Substitutions in a minibinder against an Allochromatium zinc ribbon protein

The target was a zinc ribbon domain-containing protein from Allochromatium, possibly just one domain of it. Its site was a largely hydrophobic helical surface with polar residues and loops at the edges.

Target sequence: MERCPNCRARLGEEANCRRCGLDLSRLIETEQAAERLLIAGVGHLLADEREAARQSLLRSRALHDTDLVGSLLDFLKYSEKHFNHG

Starting binder, 90 residues: DFKEIIEEIEKLLEEVERLMEENPGGKEKLEYLKKRIDRHLAFFSFLQNEFKNSGDDEKERDRIQEIFKLALETLEAKVKYLPEILKSSD

Modelled complex:
């Protein structure tokens, strides 16, 4: 998150927007939780635990929708076809 | 650069196929290991493409590299188990 979702001011490192005063603590915590879920989903994928991987990645995307988490979910769909035939 | 590591993994696959020919008693376990290496190779190719497409997003690029390291460590752990797999197939 590089810009305040309320006022679009460029954000620093603090938990509050310098311009409008918005408390960003919950958004920051939500993004960190999404990152933990993304990494957990990758761990499940590497352990061939496909449903657990999908659930962790879906929860990650629900908290913070990024291009990477979307691509990981697409890879799971692709790899399902690839490995099921092999 | 992911290409050099992918090439090393492809050489590892060739080594596993050679071991399958030399160790018929361990073929089933070696085929399982080969399938695991193939799955990792597909994931490494995916990560390579994501890294190419990440542009100038430093956090995204760092995350992709961390995921790549995790996948590589997972694969290396399975390969280190290979001698014990061959022993237990007796």
């Amino acid at each position: 998150m590089e810009r305040c979702p309320n006022c679009r001011a460029r954000l620093g490192e603090e938990a509050n927007c310098r311009r409008c005063g918005l408390d960003l603590s919950r958004l920051i915590e939500t993004e960190q939780a999404a990152e933990r879920l993304l990494i957990a989903g990758v761990g499940h994928l590497l352990a061939d635990e496909r449903e657990a991987a999908r659930q962790s990645l879906l929860r990650s995307r629900a908290l913070h929708d990024t291009d990477l988490v979307g691509s990981l979910l697409d890879f799971l769909k692709y790899s399902e076809k690839h490995f099921n035939h092999g | 650069d992911f290409k050099e590591i992918i090439e090393e993994i492809e050489k590892l696959l060739e080594e596993v196929e050679r071991l399958m020919e030399e160790n018929p008693g361990g073929k089933e376990k070696l085929e399982y290991l080969k399938k695991r290496i193939d799955r990792h190779l597909a994931f490494f190719s995916f990560l390579q493409n994501e890294f190419k497409n990440s542009g100038d997003d430093e956090k995204e690029r760092d995350r992709i590299q961390e995921i790549f390291k995790l996948a590589l460590e997972t694969l290396e752990a399975k390969v280190k188990y290979l001698p014990e797999i061959l022993k237990s197939s007796d």

The binder engaged through its second and third helices. Its F43 and F46 lay against target L72 and F75, while its L70, A71 and T74 gathered around target L46. All structures and outcomes here came from prediction, and no affinity was measured. A script chose the substitutions, and each variant was built on the current lead and compared with it.

The first variant combined K35R and E60W. Binder K35 had hydrogen bonded to the backbone of target G86, and binder E60 to that of target L68, which it also leaned on. The pair seemed to diminish predicted affinity and was dropped. R35 merely rested on target G86, and W60 on target D67 and L68. Trading hydrogen bonds for bulk may have hurt, despite a new bond from binder R39 to the target F83 backbone.

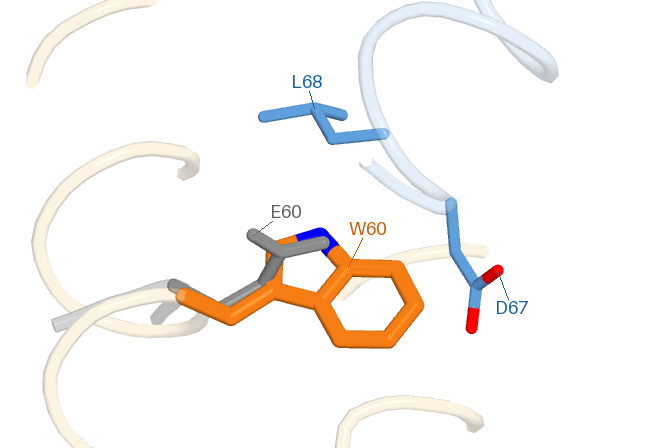
Binder E60W beside target D67 and L68, with the old side chain gray, the new one orange and target residues blue. Dashes in these pictures mark polar contacts in a single prediction; the text follows the consensus of the predictions, so the two can differ.

Next came R39E and E66R. Binder R39 had formed a salt bridge with target D48 and touched target F83, while binder E66 had no steady partner. The computed outcome was positive for binding, and this became the current lead. E39 bridged to target R50, hydrogen bonded to S79 and stayed against F83, although it sat near the like charge of D48. Binder R36 now paired with that aspartate, and R66 reached target E35. Better charge matching probably helped, but neither substitution could be credited alone.

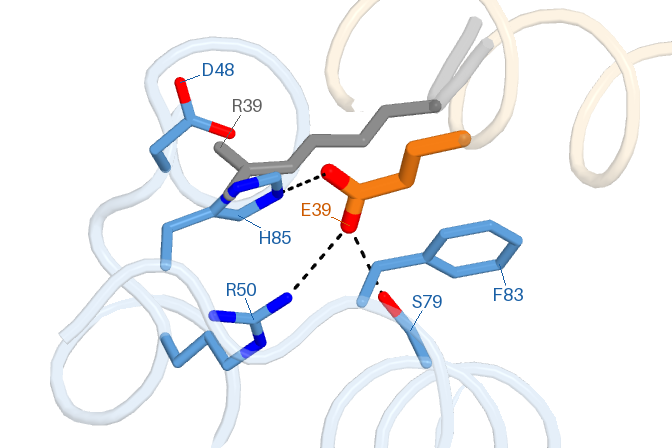
Binder R39E among target D48, R50, S79, F83 and H85.

H40P and F46I replaced a binder histidine that grazed target L46 and a phenylalanine lying across target S71, L72 and F75. The model made this likely a far poorer binder, and it was discarded. No reliable pose emerged. Proline may have disrupted the second helix, and isoleucine may have failed to cover the ring's footprint.

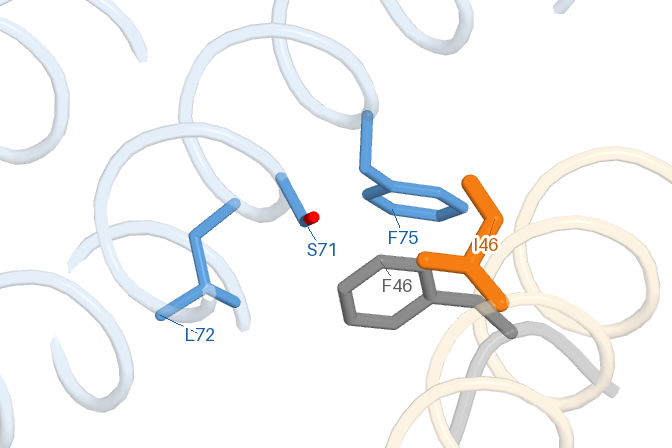
Binder F46I near target S71, L72 and F75, with the variant overlaid on the earlier pose.

E60D and R63Q altered binder residues that both touched target L68, with R63 also forming a salt bridge to target E35. Predicted affinity was roughly maintained, and the current lead stayed. D60 lost steady contact and Q63 kept only L68, but binder K59 found target E31, and binder I67 and L70 added hydrophobic contacts. The R63 bridge looked dispensable, perhaps because these gains offset it.

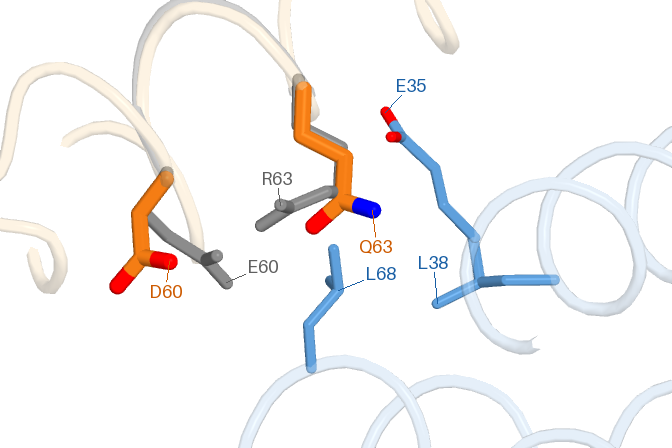
Binder R63Q and E60D with target E35, L38 and L68.

In the I67V and K78P variant, the original binder isoleucine had sat on target I39 and V42, and the lysine had hydrogen bonded to the target L46 backbone. The substitutions seemed to diminish predicted affinity sharply and were not kept. The binder could not be placed with confidence. Proline in the third helix was the more obvious suspect, though valine also offered less hydrophobic surface.

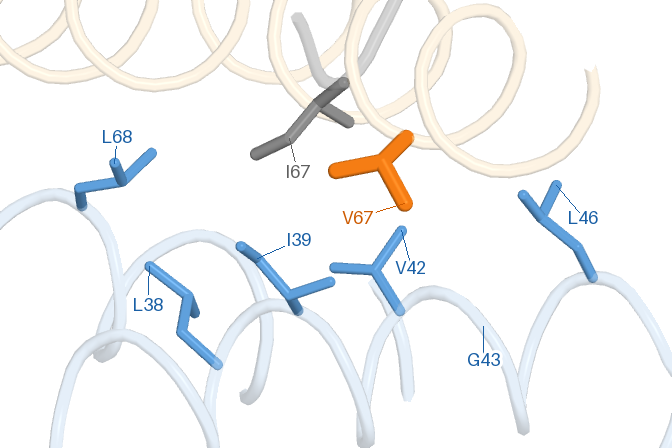
Binder I67V with target L38, I39, V42, G43, L46 and L68.

E39D and R63F followed. Binder E39 had engaged target R50, S79 and F83, and binder R63 had engaged target E35 and L68. The computed outcome was strongly negative for binding, so the current lead stood. With no trustworthy pose, the cause stayed uncertain. Aspartate may have been too short for the glutamate's partners, or an aromatic ring may have suited position 63 poorly.

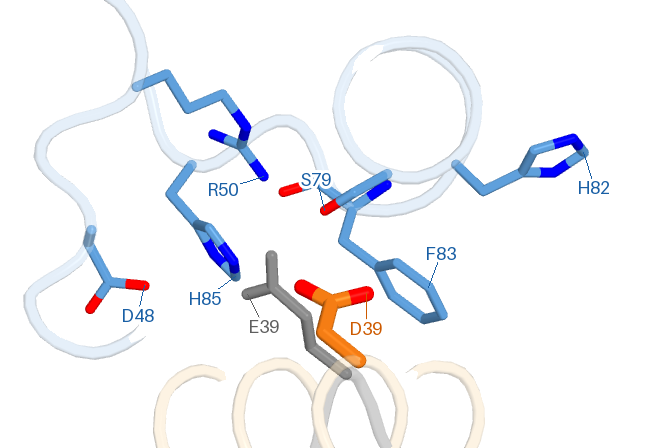
Binder E39D near target D48, R50, S79, H82, F83 and H85, with the variant overlaid on the earlier pose.

T74F and K78V both concerned target L46, which binder T74 had rested against and whose backbone binder K78 had bonded to. The prediction was for a poorer binder, and the pair was set aside. The binder docked differently, with F74 on target L45, L46, L72 and F75, and V78 on L46. The new ring had taken much of the surface that binder F43 used in the current lead, suggesting that it competed with the existing arrangement.

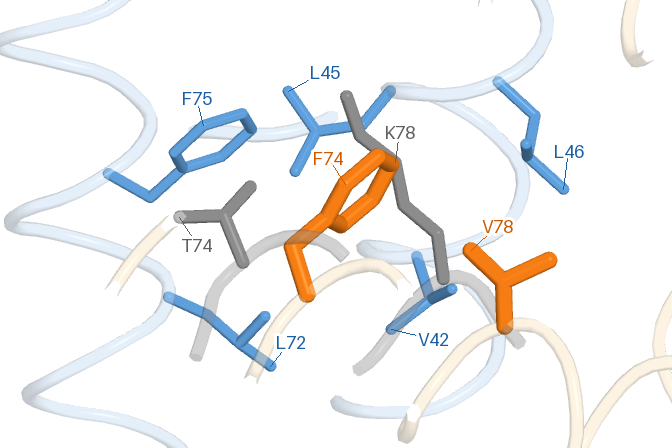
Binder T74F and K78V with target V42, L45, L46, L72 and F75, with the old binder overlaid on the new pose.

E60K and L70F changed binder residues lying against target L68 and L46, respectively. Predicted affinity decreased greatly, and neither was retained. K60 only brushed target D67, F70 lay on target I39, V42 and G43, and binder E39 lost its hydrogen bond to target S79. The larger ring may have disturbed the fit, though the charge reversal could also have contributed.

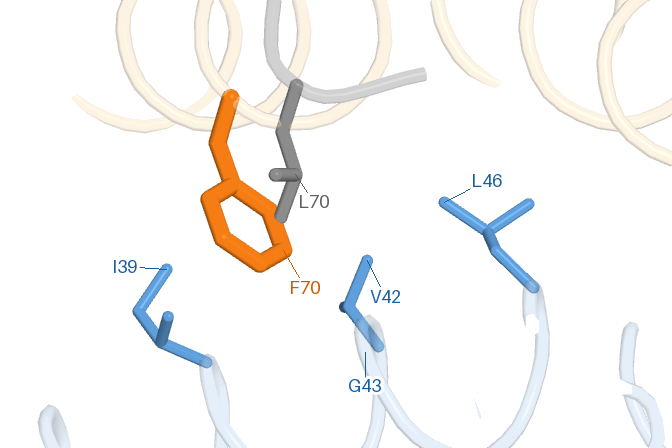
Binder L70F with target I39, V42, G43 and L46.

Another variant carried A42G and E60N. Binder A42 had nestled against target F75 and F83, and binder E60 against target L68. These seemed to weaken predicted binding and were dropped. G42 scarcely reached F75, and N60 scarcely reached L68. Binder D38 also left target F83, and binder E39 lost target S79. Since shortening position 60 had been tolerated earlier, suspicion fell on glycine, which removed a methyl group and tends to destabilize helices.

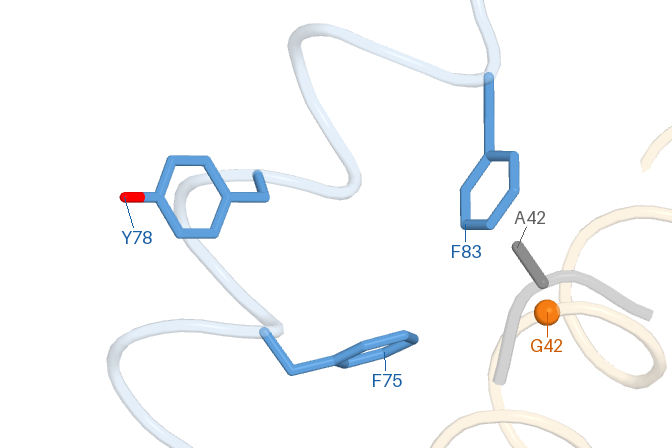
Binder A42G beside target F75, Y78 and F83.

K35N and P83A involved little direct contact. Binder K35 had only skimmed target F83, N84 and H85, and binder P83 had no steady partner. The computed outcome was favorable for binding, making this the current lead. N35 remained marginal and A83 still had no steady contact, but binder Y32 gained a hydrogen bond to target D48, binder R36 gained one to the target N84 backbone, and binder E39 settled against target S79. The benefit was presumably indirect, perhaps from relieving a proline in the third helix or letting the neighbors of position 35 adjust.

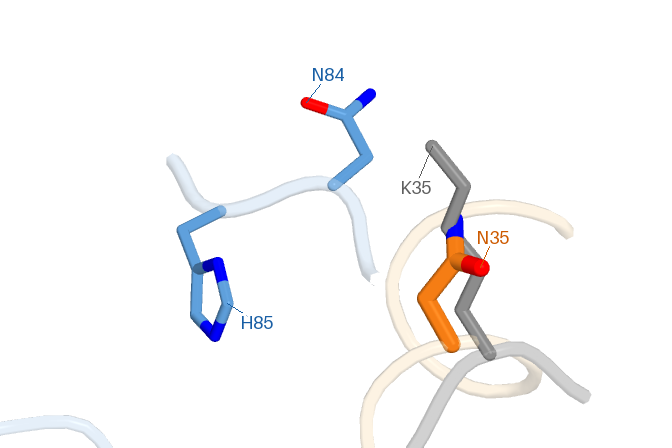
Binder K35N near target N84 and H85.

R63L and I67L replaced the binder arginine that met target E35 and L68 and the isoleucine that covered target I39 and V42. This was predicted to be a poorer binder and was not adopted. The pose changed, putting L63 on target Y78 and L67 on target S71, L72 and F75. The altered hydrophobic pattern may have drawn the third helix toward another patch.

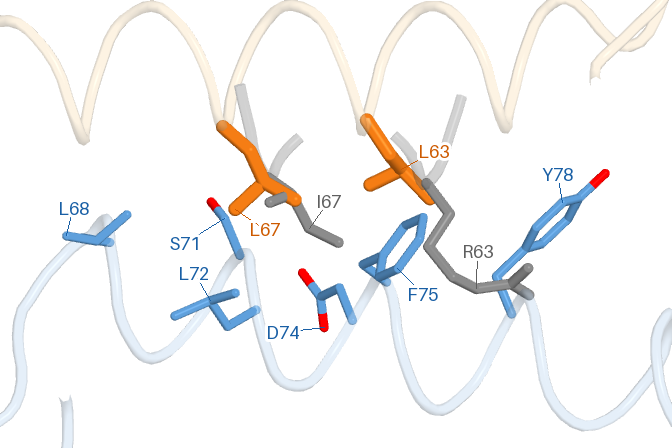
Binder I67L and R63L with target L68, S71, L72, D74, F75 and Y78, with the old binder overlaid on the new pose.

R63L was then paired with A42M, at the binder alanine beside target F75 and F83. Predicted affinity fell steeply, and the current lead remained. Again the binder docked differently, with M42 on target L46 and L63 on target D74 and Y78. Methionine may have been too large for the alanine's space. Both R63L variants had moved, hinting that a polar residue at 63 helped specify the pose.

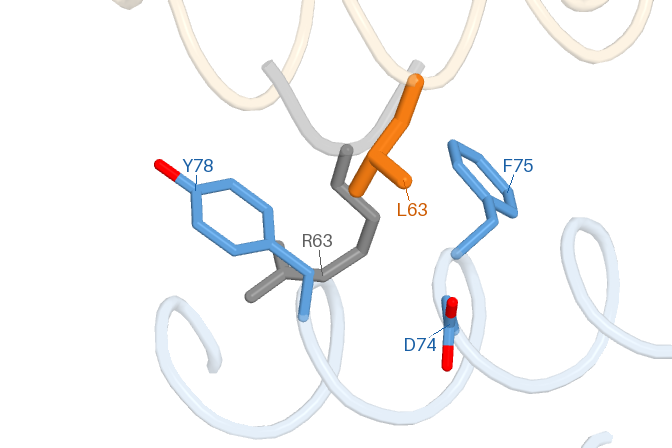
Binder R63L with target D74, F75 and Y78, with the old binder overlaid on the new pose.

E50Q accompanied I67L in the next variant. Binder E50 had touched target L68 and hydrogen bonded to S71, while binder I67 sat on target I39 and V42. The pair seemed to leave predicted affinity intact and was not carried forward. Q50 kept L68 without the hydrogen bond, and L67 covered target L38, I39 and V42. Leucine could evidently fit here, which pointed toward R63L in the earlier change of pose.

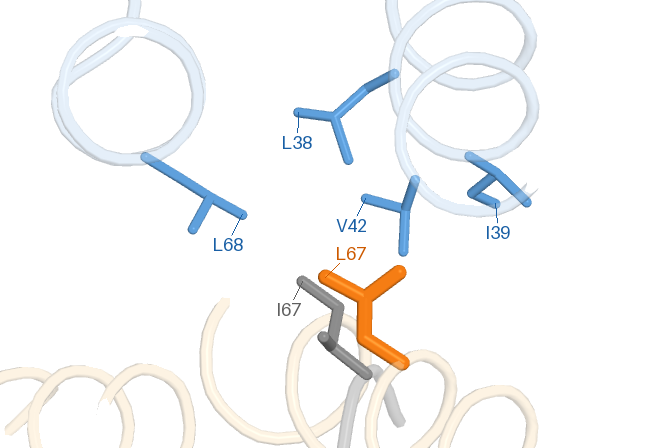
Binder I67L with target L38, I39, V42 and L68.

A42D and F43Y changed the middle of the interface. Binder A42 had adjoined target F75 and F83, and binder F43 had lain among target V42, L45, L46, L72 and F75. The computed outcome was heavily negative for binding, and the variant was rejected. It yielded no dependable pose. Either a carboxylate or a hydroxyl could have been costly to bury among such nonpolar neighbors.

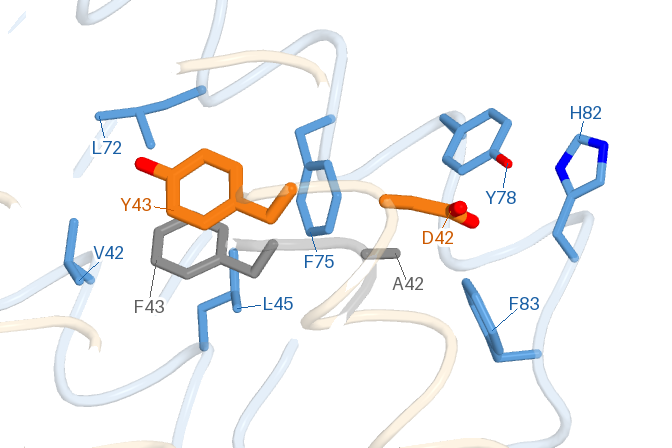
Binder F43Y and A42D near target V42, L45, L72, F75, Y78, H82 and F83, with the variant overlaid on the earlier pose.

E39K and T74D reversed one charge and added another. Binder E39 had paired with target R50, bonded to S79 and H85, and touched F83, while binder T74 lay on target L46. The model suggested a poorer binder, so the current lead was kept. K39 bridged to target D48 in place of those contacts, and binder Y32 and R36 lost their hydrogen bonds to target D48 and N84, respectively. D74 still touched L46. Lysine may have competed for D48, and a charge against leucine may have added a penalty.

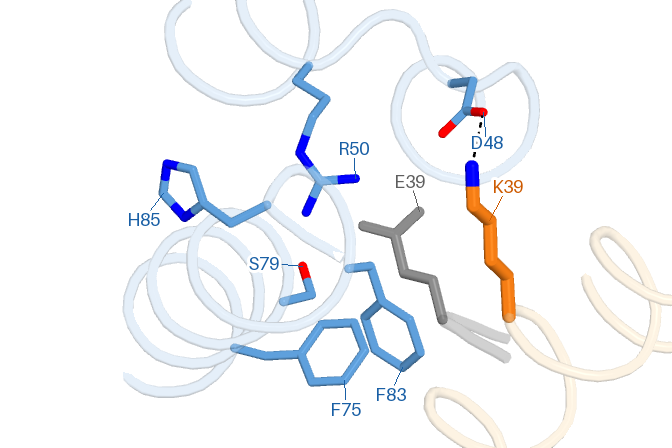
Binder E39K among target D48, R50, F75, S79, F83 and H85.

E39Q and I64N neutralized that same binder glutamate and replaced an isoleucine that just grazed target L68. Predicted affinity decreased by a wide margin, and both were discarded. Q39 touched target F83 and bonded to its backbone but had no bridge to R50, while N64 made no steady contact. Hydrogen bonds from binder Y32 and R36 disappeared too. The missing charge plausibly unsettled this network, although I64N might also have loosened the binder's own core.

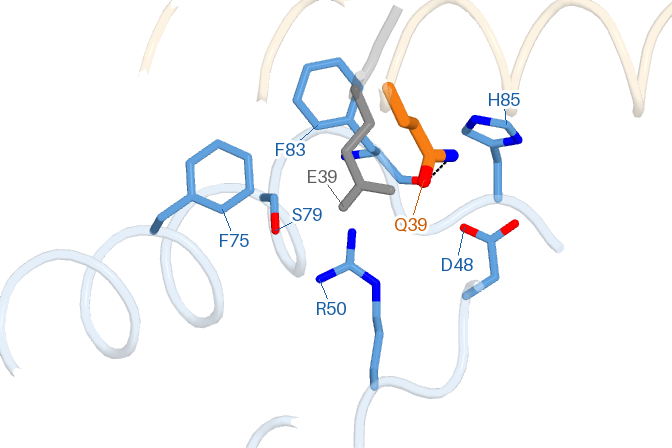
Binder E39Q among target D48, R50, F75, S79, F83 and H85.

F46N and I64L altered the binder ring spanning target S71, L72 and F75 and the isoleucine at the fringe of target L68. They seemed to diminish predicted affinity severely and were dropped. No convincing pose was found. I64L was chemically mild, so losing the aromatic ring was the likelier cause, consistent with the variant containing F46I.

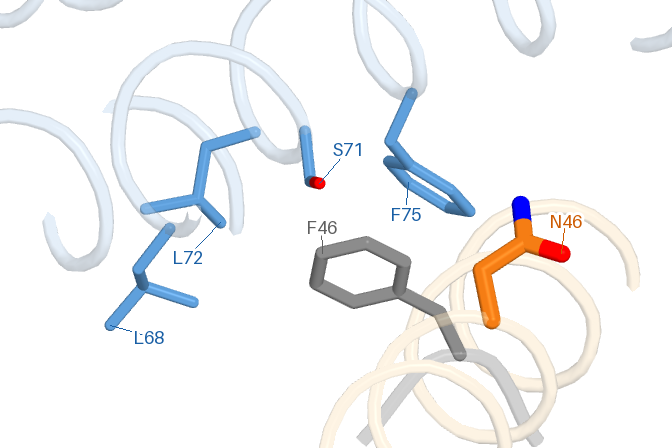
Binder F46N near target L68, S71, L72 and F75, with the variant overlaid on the earlier pose.

E50L and L70Q replaced the binder glutamate at target L68 and S71 and the leucine on target L46. The computed outcome was negative for binding, leaving the current lead unchanged. L50 touched S71 without a hydrogen bond, and Q70 stayed on L46. Binder K78 gained a bridge to target D48, but binder Y32 lost its bond there and binder I67 left target I39. Because the S71 bond had proved expendable with E50Q, a polar amide against L46 was a plausible liability.

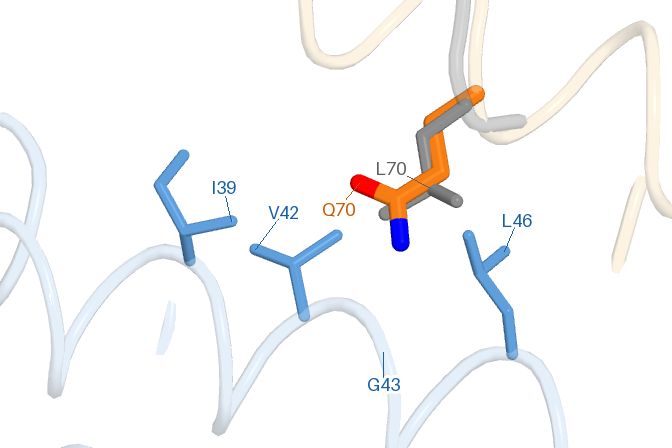
Binder L70Q with target I39, V42, G43 and L46.

The best design overall carried K35N, R39E, E66R and P83A. It had a confidently modelled interface and was predicted to bind far better than the start.

Final binder: DFKEIIEEIEKLLEEVERLMEENPGGKEKLEYLKNRIDEHLAFFSFLQNEFKNSGDDEKERDRIQRIFKLALETLEAKVKYLAEILKSSD

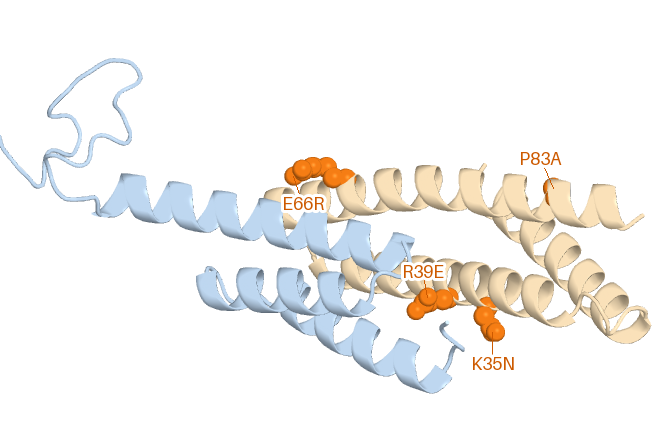
The whole final complex, with the target pale blue, the binder pale orange and side chains that differ from the start as orange spheres.

Substitutions always came in pairs, so preferences at single positions remained inferences. The predictions favored a hydrophobic center, with binder F43 and F46 on the patch around target L72 and F75, and a small alanine at binder 42 beside target F75 and F83. They favored isoleucine or leucine at binder 67 over target I39 and V42, and modestly sized, uncharged side chains at binder 70, 71 and 74 around target L46.

At the rim they favored glutamate at binder 39 for target R50, S79 and H85, with binder Y32 and R36 serving target D48 and binder R66 facing target E35. Binder 50 and 63 tolerated glutamine, and 60 tolerated aspartate. The predictions argued against new prolines in the helices, polar groups in the hydrophobic center, large rings at binder 70 or 74, hydrophobic residues at 63, and shortening, neutralizing or reversing the glutamate at 39.